Our target is the PTS lactose/cellobiose transporter subunit IIA from Bacillota.

Target sequence: MTDKNVKNNKNETSVDDAKYLTAFQVISTAGDARSSAMEATKKAREFKFNEAEDLLKEANETLIKSHNIQTSLLTDEANGKKNDINIILIHALDHLTMATMAIDDAKEFISLYKMIYDLKNK

Starting minibinder: LAEALEEIFKGFEKEFRVIGDPDDGNIGVLYVRFVQKQLDASTDPEERRQMREIIRRMKEVLRDVWGDNPSLPAVHALISQ

This is the structural model for those sequences.
Amino acid sequence: MTDKNVKNNKNETSVDDAKYLTAFQVISTAGDARSSAMEATKKAREFKFNEAEDLLKEANETLIKSHNIQTSLLTDEANGKKNDINIILIHALDHLTMATMAIDDAKEFISLYKMIYDLKNK
Amino acid sequence: LAEALEEIFKGFEKEFRVIGDPDDGNIGVLYVRFVQKQLDASTDPEERRQMREIIRRMKEVLRDVWGDNPSLPAVHALISQ
Repeated sequence: MTDKNVKNNKNETSVDDAKYLTAFQVISTAGDARSSAMEATKKAREFKFNEAEDLLKEANETLIKSHNIQTSLLTDEANGKKNDINIILIHALDHLTMATMAIDDAKEFISLYKMIYDLKNK
Repeated sequence: LAEALEEIFKGFEKEFRVIGDPDDGNIGVLYVRFVQKQLDASTDPEERRQMREIIRRMKEVLRDVWGDNPSLPAVHALISQ
């Protein structure tokens, strides 16, 4: 009977590791989206608007994956599940916000460079 | 697992080399330590090999991007190992 001590350390570590993995996935995905949005702005500055729009589309598709993770966390908490919040998760959500802003900025820059291009070719 | 960690590494390398925000240096350290923890728990030789390579490459990225930044002691401690 006593030799049947529960070996729960791996399961507990696996749960904690899953939260760190999720946070790293959000950071990495948001960073990828942000980098793509910044490159879209660069292409727009070069008046390569088809390439800019493709990069922006890629950035948006990438960001959706990270946003869905955040939505899942909010849904869990609304349903009464306690989520352990750690600094790495908080930082991951900061990266998500920064990527969102970079995409919004890229949209404005594409619009602005299109207006500049049109003025130059009148 | 190792495949997911590889995808995470690729995203980090792209972000770190393009943006290079000093605060992300500490994130890279935490990621290396996380991958090391997974490596220590793994018994699959192929998975262990992949994780060792991820650690090696991430340390290289950290050295390339922040090796000369004196305000990141955790990065310096890690890449000196």

Nobody has measured binding here; every structure and effect we discuss is a computed prediction.

## Mutant 1

We begin with two binder mutations, p.Glu15Met and p.Asp24Tyr. Both original residues hydrogen-bond to target His95, and Glu15 also rests on target Gly31. If we make these changes, binding will probably improve.

Met15 lies against target Ile27 and Gly31, while Tyr24 meets target His95 and hydrogen-bonds to Arg34. That nonpolar patch may suit methionine better than a charged glutamate, though we cannot divide the credit. This becomes our reference, the best design so far, on which we build.

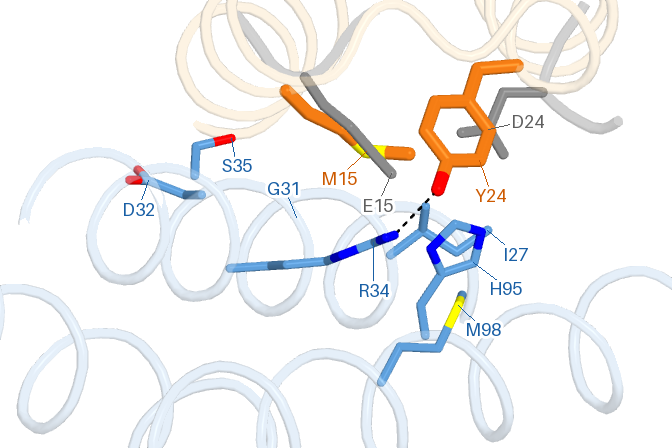
Here are p.Glu15Met and p.Asp24Tyr, old side chains gray and new orange, with target residues including Ile27, Gly31, Arg34 and His95 in blue. In every panel, a dashed line is a polar contact in that particular model; the text follows the consensus of the predictions, so the two can differ.

## Mutant 2

Next come p.Asp21Glu, p.Asp23Glu and p.Leu30Met. Neither aspartate has a steady partner, while Leu30 touches target Phe24. Predicted binding surpasses that of the reference.

Met30 keeps target Phe24 and adds Ile88, plausibly through its longer, flexible side chain. The glutamates make no lasting contact. We carry all three forward.

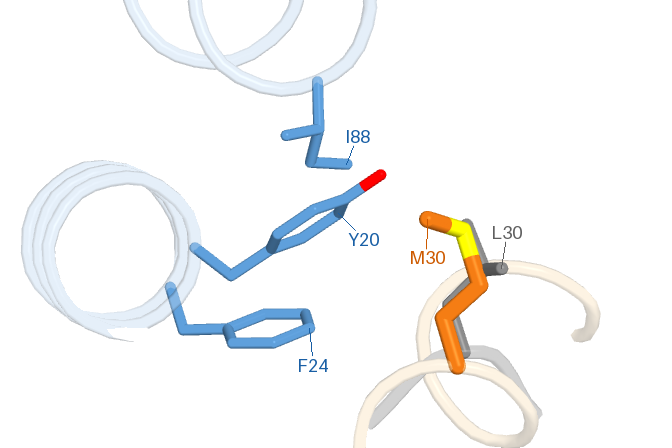
We see p.Leu30Met beside target Tyr20, Phe24 and Ile88.

## Mutant 3

Now consider p.Gly11Leu and p.Met15Gln. Gly11 grazes target Ser28 and Asp32; Met15 covers target Ile27 and Gly31. The computed verdict is a likely looser binder.

Leu11 presses on target Ser28, Thr29 and Asp32, and Gln15 trades target Ile27 for a hydrogen bond to the Ser28 backbone. Binder Lys14 loses contacts, perhaps displaced by the leucine.

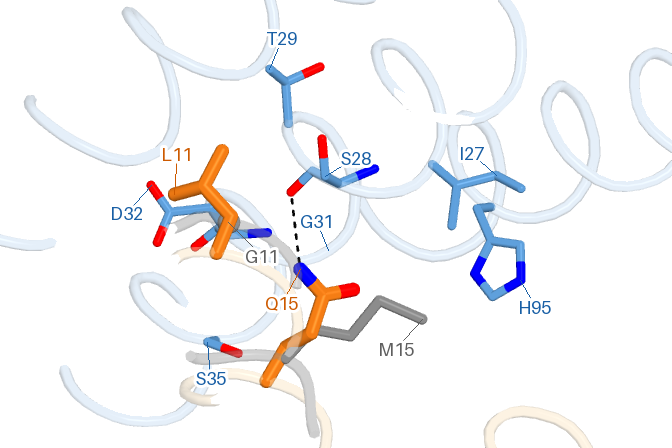
Target Ile27, Ser28, Thr29 and Asp32 accompany p.Met15Gln and p.Gly11Leu.

## Mutant 4

With p.Gly11Asn and p.Met30Leu, we replace that glycine and the methionine touching target Phe24 and Ile88. Once both are in, predicted affinity is far lower.

Asn11 meets target Ser28 and Asp32, Leu30 misses target Ile88, and binder Lys14 loses its salt bridge to target Glu58. Crowding, shorter reach or both could be responsible.

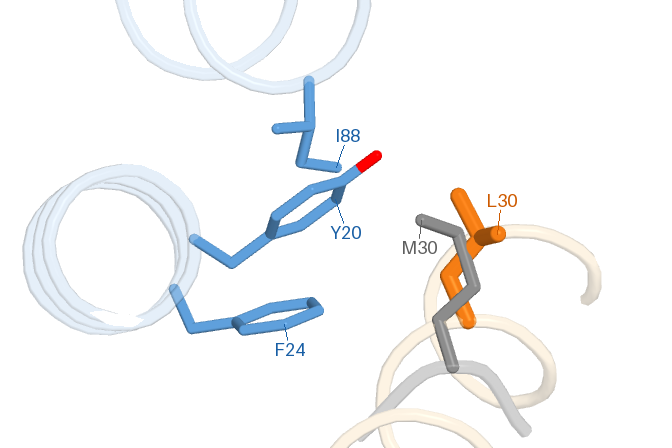
This is p.Met30Leu near target Tyr20, Phe24 and Ile88.

## Mutant 5

Take p.Met15Tyr, over target Ile27 and Gly31, with p.Tyr24Val, by target Arg34 and His95. If we make this pair, binding will probably stay about the same.

Tyr15 covers target Gly31 and hydrogen-bonds to His95, which Val24 only brushes. One tyrosine may stand in for the other, or position 24 may matter little. We keep the reference.

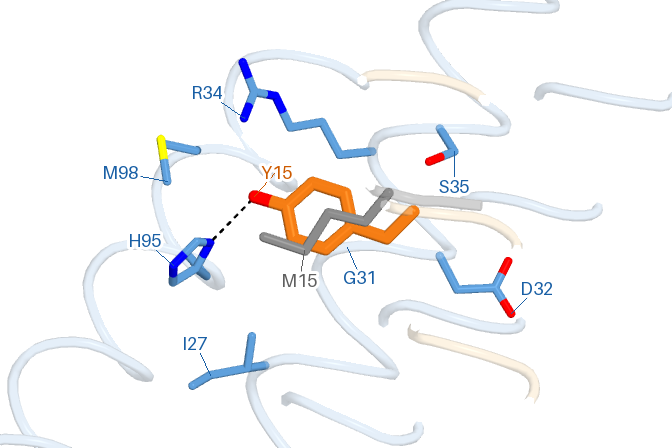
Here p.Met15Tyr appears with target Ile27, Gly31 and His95.

## Mutant 6

Now we combine p.Lys14Arg, p.Ile19Gly and p.Asp40Asn. Lys14 forms salt bridges with target Asp32 and Glu58 and contacts Ser35 and Ser36. Ile19 leans on target Arg34 and Met38; Asp40 has no steady partner. Modelled binding trails the reference.

Arg14 holds only target Asp32, and neither Gly19 nor Asn40 engages. The losses at 14 and 19 are the likely cost.

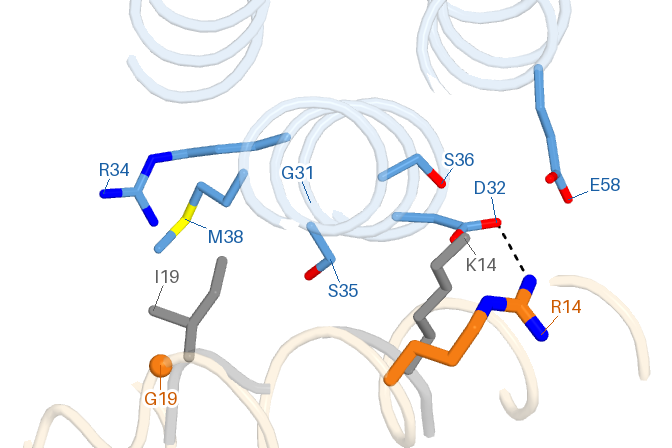
We see p.Lys14Arg and p.Ile19Gly with target Asp32, Arg34, Met38 and Glu58.

## Mutant 7

What about p.Leu5Asp and p.Tyr24Ser? Leu5 skims target Leu21, and Tyr24 engages target Arg34 and His95. The prediction puts this binder roughly level with the reference.

Neither replacement holds the target, although binder Val18 picks up target Glu39. The tyrosine's contacts therefore look dispensable. The reference stands.

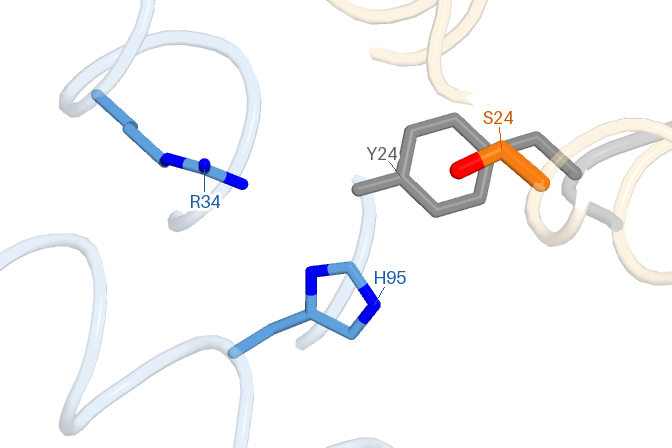
Target Arg34 and His95 are drawn with p.Tyr24Ser.

## Mutant 8

Next are p.Ala4Gln, p.Lys14His and p.Ala77Glu. Ala4 grazes target Gln25, Lys14 contacts target Asp32, Ser35, Ser36 and Glu58, and Ala77 has no steady contact. With these in place, expected affinity is higher.

His14 hydrogen-bonds to target Asp32 and Glu39 while nestling against both serines, and binder Val18 gains target Glu39. Gln4 touches only lightly and Glu77 stays free, so the compact polar ring is the likeliest contributor, though it is not tested alone. All three enter the reference.

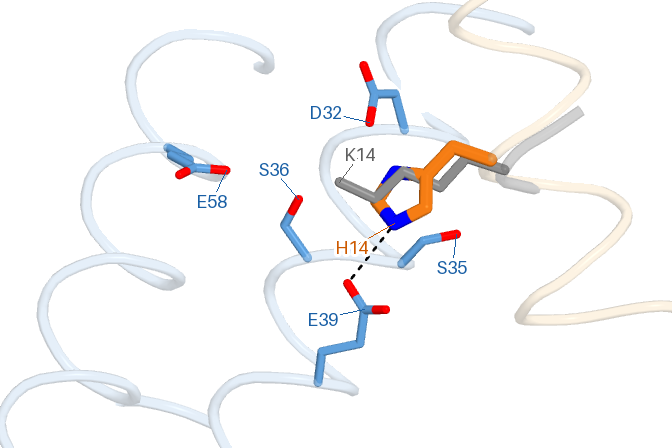
This is p.Lys14His among target Asp32, Ser35, Ser36, Glu39 and Glu58.

## Mutant 9

Here p.Gly11Arg, p.His14Leu and p.Tyr31Ile replace the glycine near target Ser28, the histidine bridging target Asp32 and Glu39, and a ring on target Phe24. If we make them, binding will probably be severely compromised.

The binder cannot be placed reliably, so contacts offer no explanation. Chemically, leucine cannot supply histidine's hydrogen bonds.

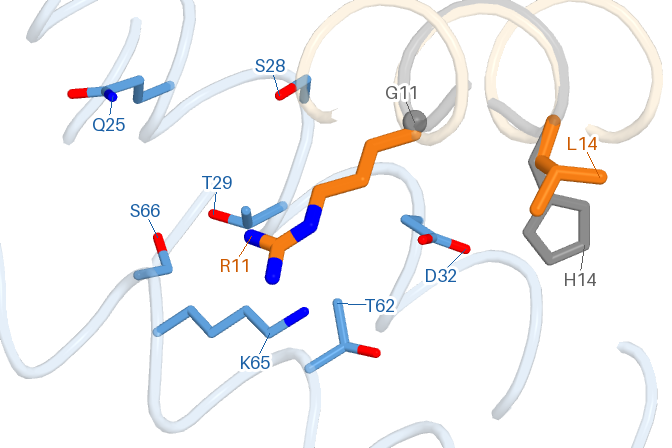
Laid onto the reference pose, p.His14Leu and p.Gly11Arg appear with target Ser28, Thr29 and Asp32.

## Mutant 10

Consider p.Ile8His, p.Tyr31Leu and p.Phe34Tyr. All three original residues touch target Phe24; Ile8 also meets target Gln25 and Ser28, and Phe34 target Asp17, Tyr20 and Leu21. Predicted binding falls far behind the reference.

No trustworthy arrangement emerges. Added polarity and altered shape may disrupt this hydrophobic cluster.

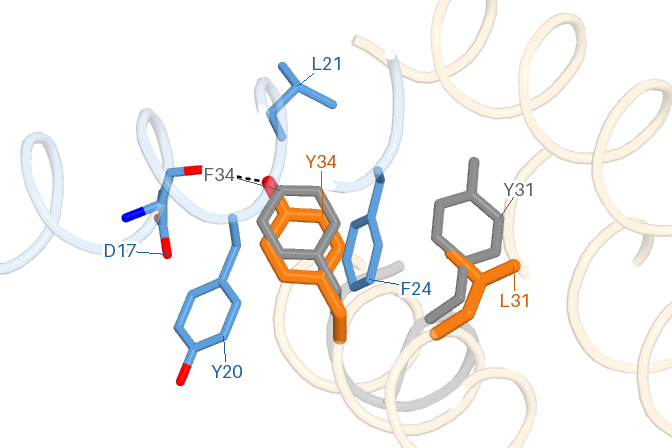
We see p.Phe34Tyr and p.Tyr31Leu with target Asp17, Tyr20, Leu21 and Phe24.

## Mutant 11

Now p.Gly11Met, p.His14Phe and p.Ile19Phe change residues facing the target helix from Ser28 to Glu39. The computed verdict is a much looser binder.

Its placement is uncertain, but three larger side chains might hold the helices apart.

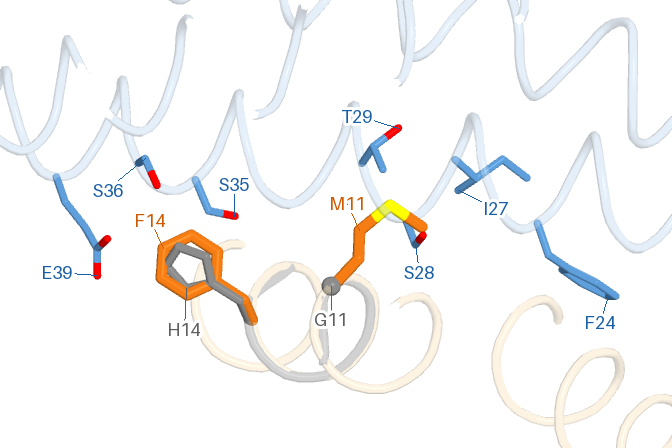
Overlaid on the reference pose, p.His14Phe and p.Gly11Met appear with target Ser28, Ser35, Ser36 and Glu39.

## Mutant 12

We try p.Gly11Ala, beside target Ser28 and Asp32, with p.Ile19Thr, where isoleucine touches target Arg34 and Met38. Once they are in, predicted affinity drops sharply.

Ala11 presses on the glycine's neighbours, and Thr19 retains only target Met38. Even a methyl group may be too much at 11, although the loss at 19 could also explain it.

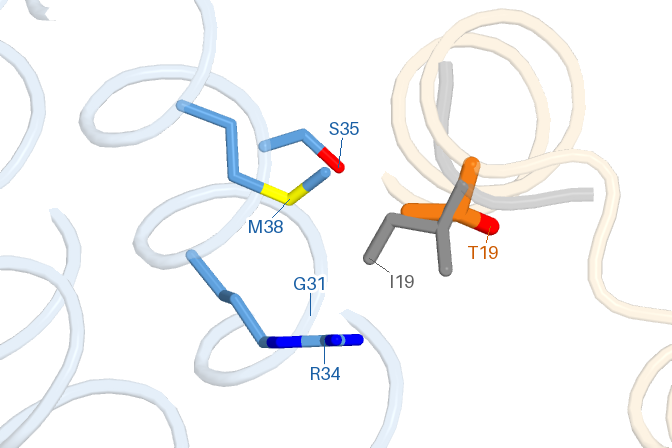
Here is p.Ile19Thr by target Arg34 and Met38.

## Mutant 13

Next come p.His14Phe, p.Ile19Tyr and p.Ile27Pro. His14 bonds to target Asp32 and Glu39, Ile19 meets target Arg34 and Met38, and binder Ile27 brushes target Phe24, Ile27, His91 and His95. If we make these changes, binding will probably suffer greatly.

We get no dependable complex. Proline may distort the binder's second helix, and phenylalanine cannot hydrogen-bond to the acids.

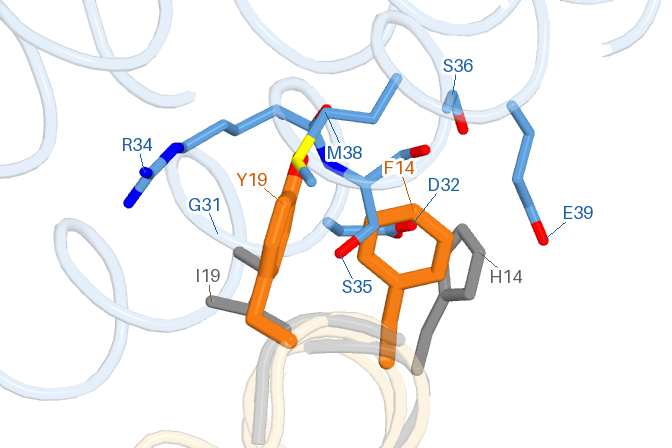
On the reference pose, p.Ile19Tyr and p.His14Phe are overlaid near target Asp32, Arg34, Met38 and Glu39.

## Mutant 14

Take p.Leu5Gln, p.Ile8Lys and p.Met30Tyr. Leu5 skims target Leu21, while Ile8 and Met30 both lie against target Phe24. Modelled binding lags far behind the reference.

The docking is unresolved. A charge at 8 or a rigid ring at 30 could fit this greasy surface poorly.

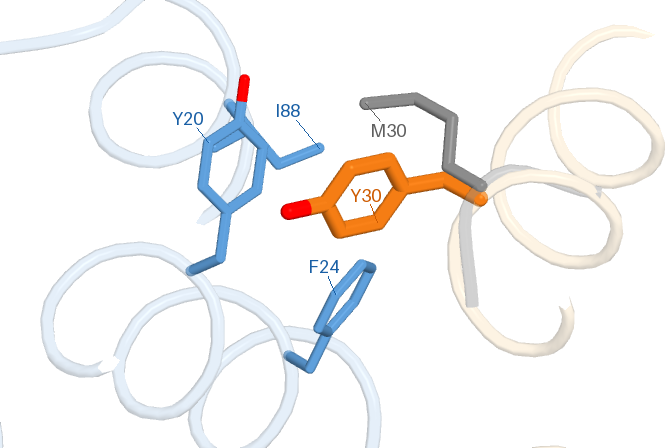
Superimposed on the reference pose, p.Met30Tyr appears with target Tyr20, Phe24 and Ile88.

## Mutant 15

Now we have p.Gly11Gln, p.Phe12Leu and p.Met30Leu. Gly11 sits near target Ser28, Phe12 covers target Phe24, Ile27 and Ser28, and Met30 spans target Phe24 and Ile88. The prediction is a far weaker binder.

Gln11 hydrogen-bonds to target Ser28, but Leu12 keeps only that serine and Leu30 loses target Ile88. The new bond apparently cannot offset lost packing or added bulk.

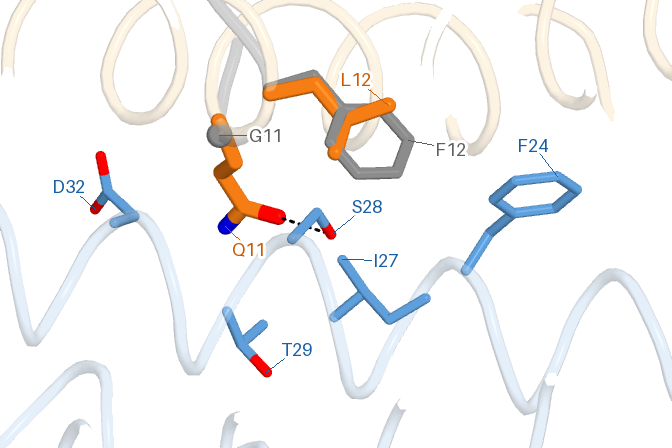
Target Phe24, Ile27, Ser28 and Asp32 accompany p.Gly11Gln and p.Phe12Leu.

## Mutant 16

Consider p.Leu1Val, p.Phe12Trp and p.Val18Ala. Leu1 grazes target Leu21, Phe12 covers target Phe24, Ile27 and Ser28, and Val18 meets target Ser35 and Glu39. With these in the sequence, expected affinity is much lower.

No reliable binding mode appears. Tryptophan may be too large, or alanine too small.

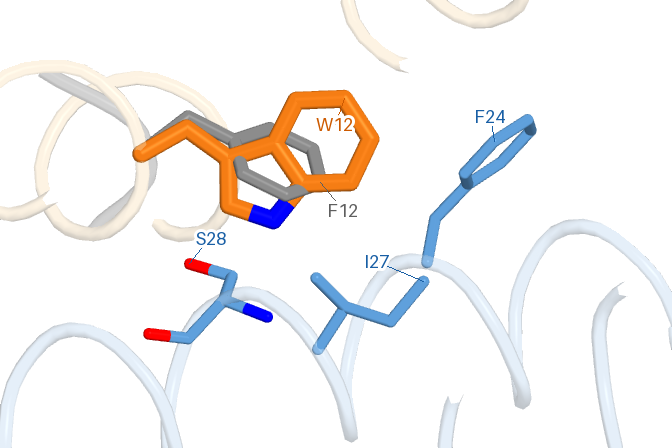
This is p.Phe12Trp with target Phe24, Ile27 and Ser28.

## Mutant 17

Here we make p.Ile8Asn, p.Ile27Phe and p.Lys37Asn. Ile8 rests on target Phe24, Gln25 and Ser28, binder Ile27 makes only glancing contacts, and Lys37 pairs with target Asp17. If all three change, binding will probably weaken greatly.

Asn8 hydrogen-bonds to target Ser28 but leaves Phe24, Phe27 meets target Ile27 and His91, and Asn37 forfeits the salt bridge. The losses seem to outweigh the gains.

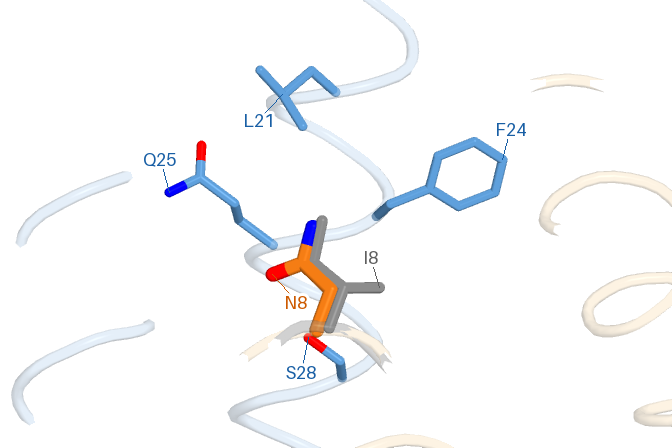
We see p.Ile8Asn beside target Phe24, Gln25 and Ser28.

## Mutant 18

Now take p.Tyr31Phe and p.Gln50Arg. Tyr31 touches target Phe24; Gln50 has no steady partner. Predicted binding resembles that of the reference.

Phe31 preserves the ring contact, suggesting the hydroxyl is unnecessary. Arg50 stays free, and binder His14 loses its packing against target Asp32. We keep neither mutation.

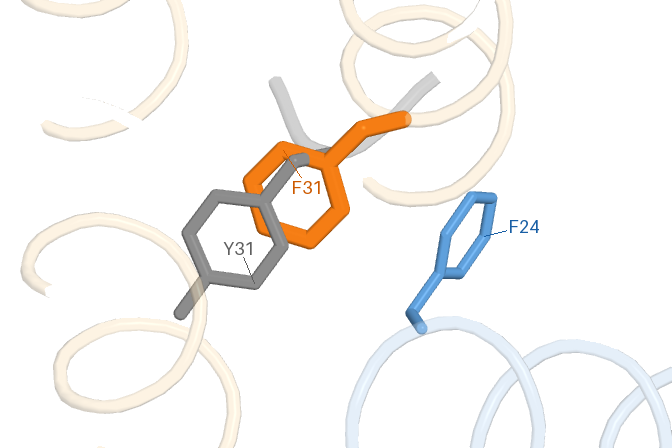
Here p.Tyr31Phe faces target Phe24.

## What the predictions favor

Our best design is mutant 8, predicted to bind far better than the start, with a confidently modelled interface. It carries p.Ala4Gln, p.Lys14His, p.Glu15Met, p.Asp21Glu, p.Asp23Glu, p.Asp24Tyr, p.Leu30Met and p.Ala77Glu.

Final sequence: LAEQLEEIFKGFEHMFRVIGEPEYGNIGVMYVRFVQKQLDASTDPEERRQMREIIRRMKEVLRDVWGDNPSLPAVHELISQ

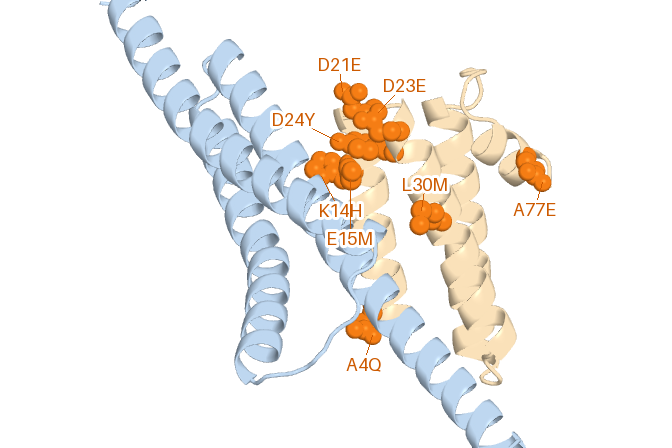
The whole final complex shows the target in pale blue and the binder in pale orange, with side chains changed from the start as orange spheres.

Because mutations come in groups, our lessons are inferences. The predictions favor a hydrophobic cluster around target Phe24: binder Ile8, flexible Met30 reaching target Ile88, and aromatic rings at 12, 31 and 34. Beside it, binder Lys37 supplies a positive charge for target Asp17.

Further along, they favor glycine at binder position 11, histidine at 14 bonding to target Asp32 and Glu39, and a largely nonpolar residue at 15 over target Gly31. Branched binder Val18 and Ile19 cover the target stretch from Arg34 to Glu39. Binder position 24 looks forgiving, and 31 accepts phenylalanine.

In the binder, the predictions argue against any side chain at 11, polar residues at 8, resizing Phe12 or Ile19, purely hydrophobic residues at 14, and proline within the second helix.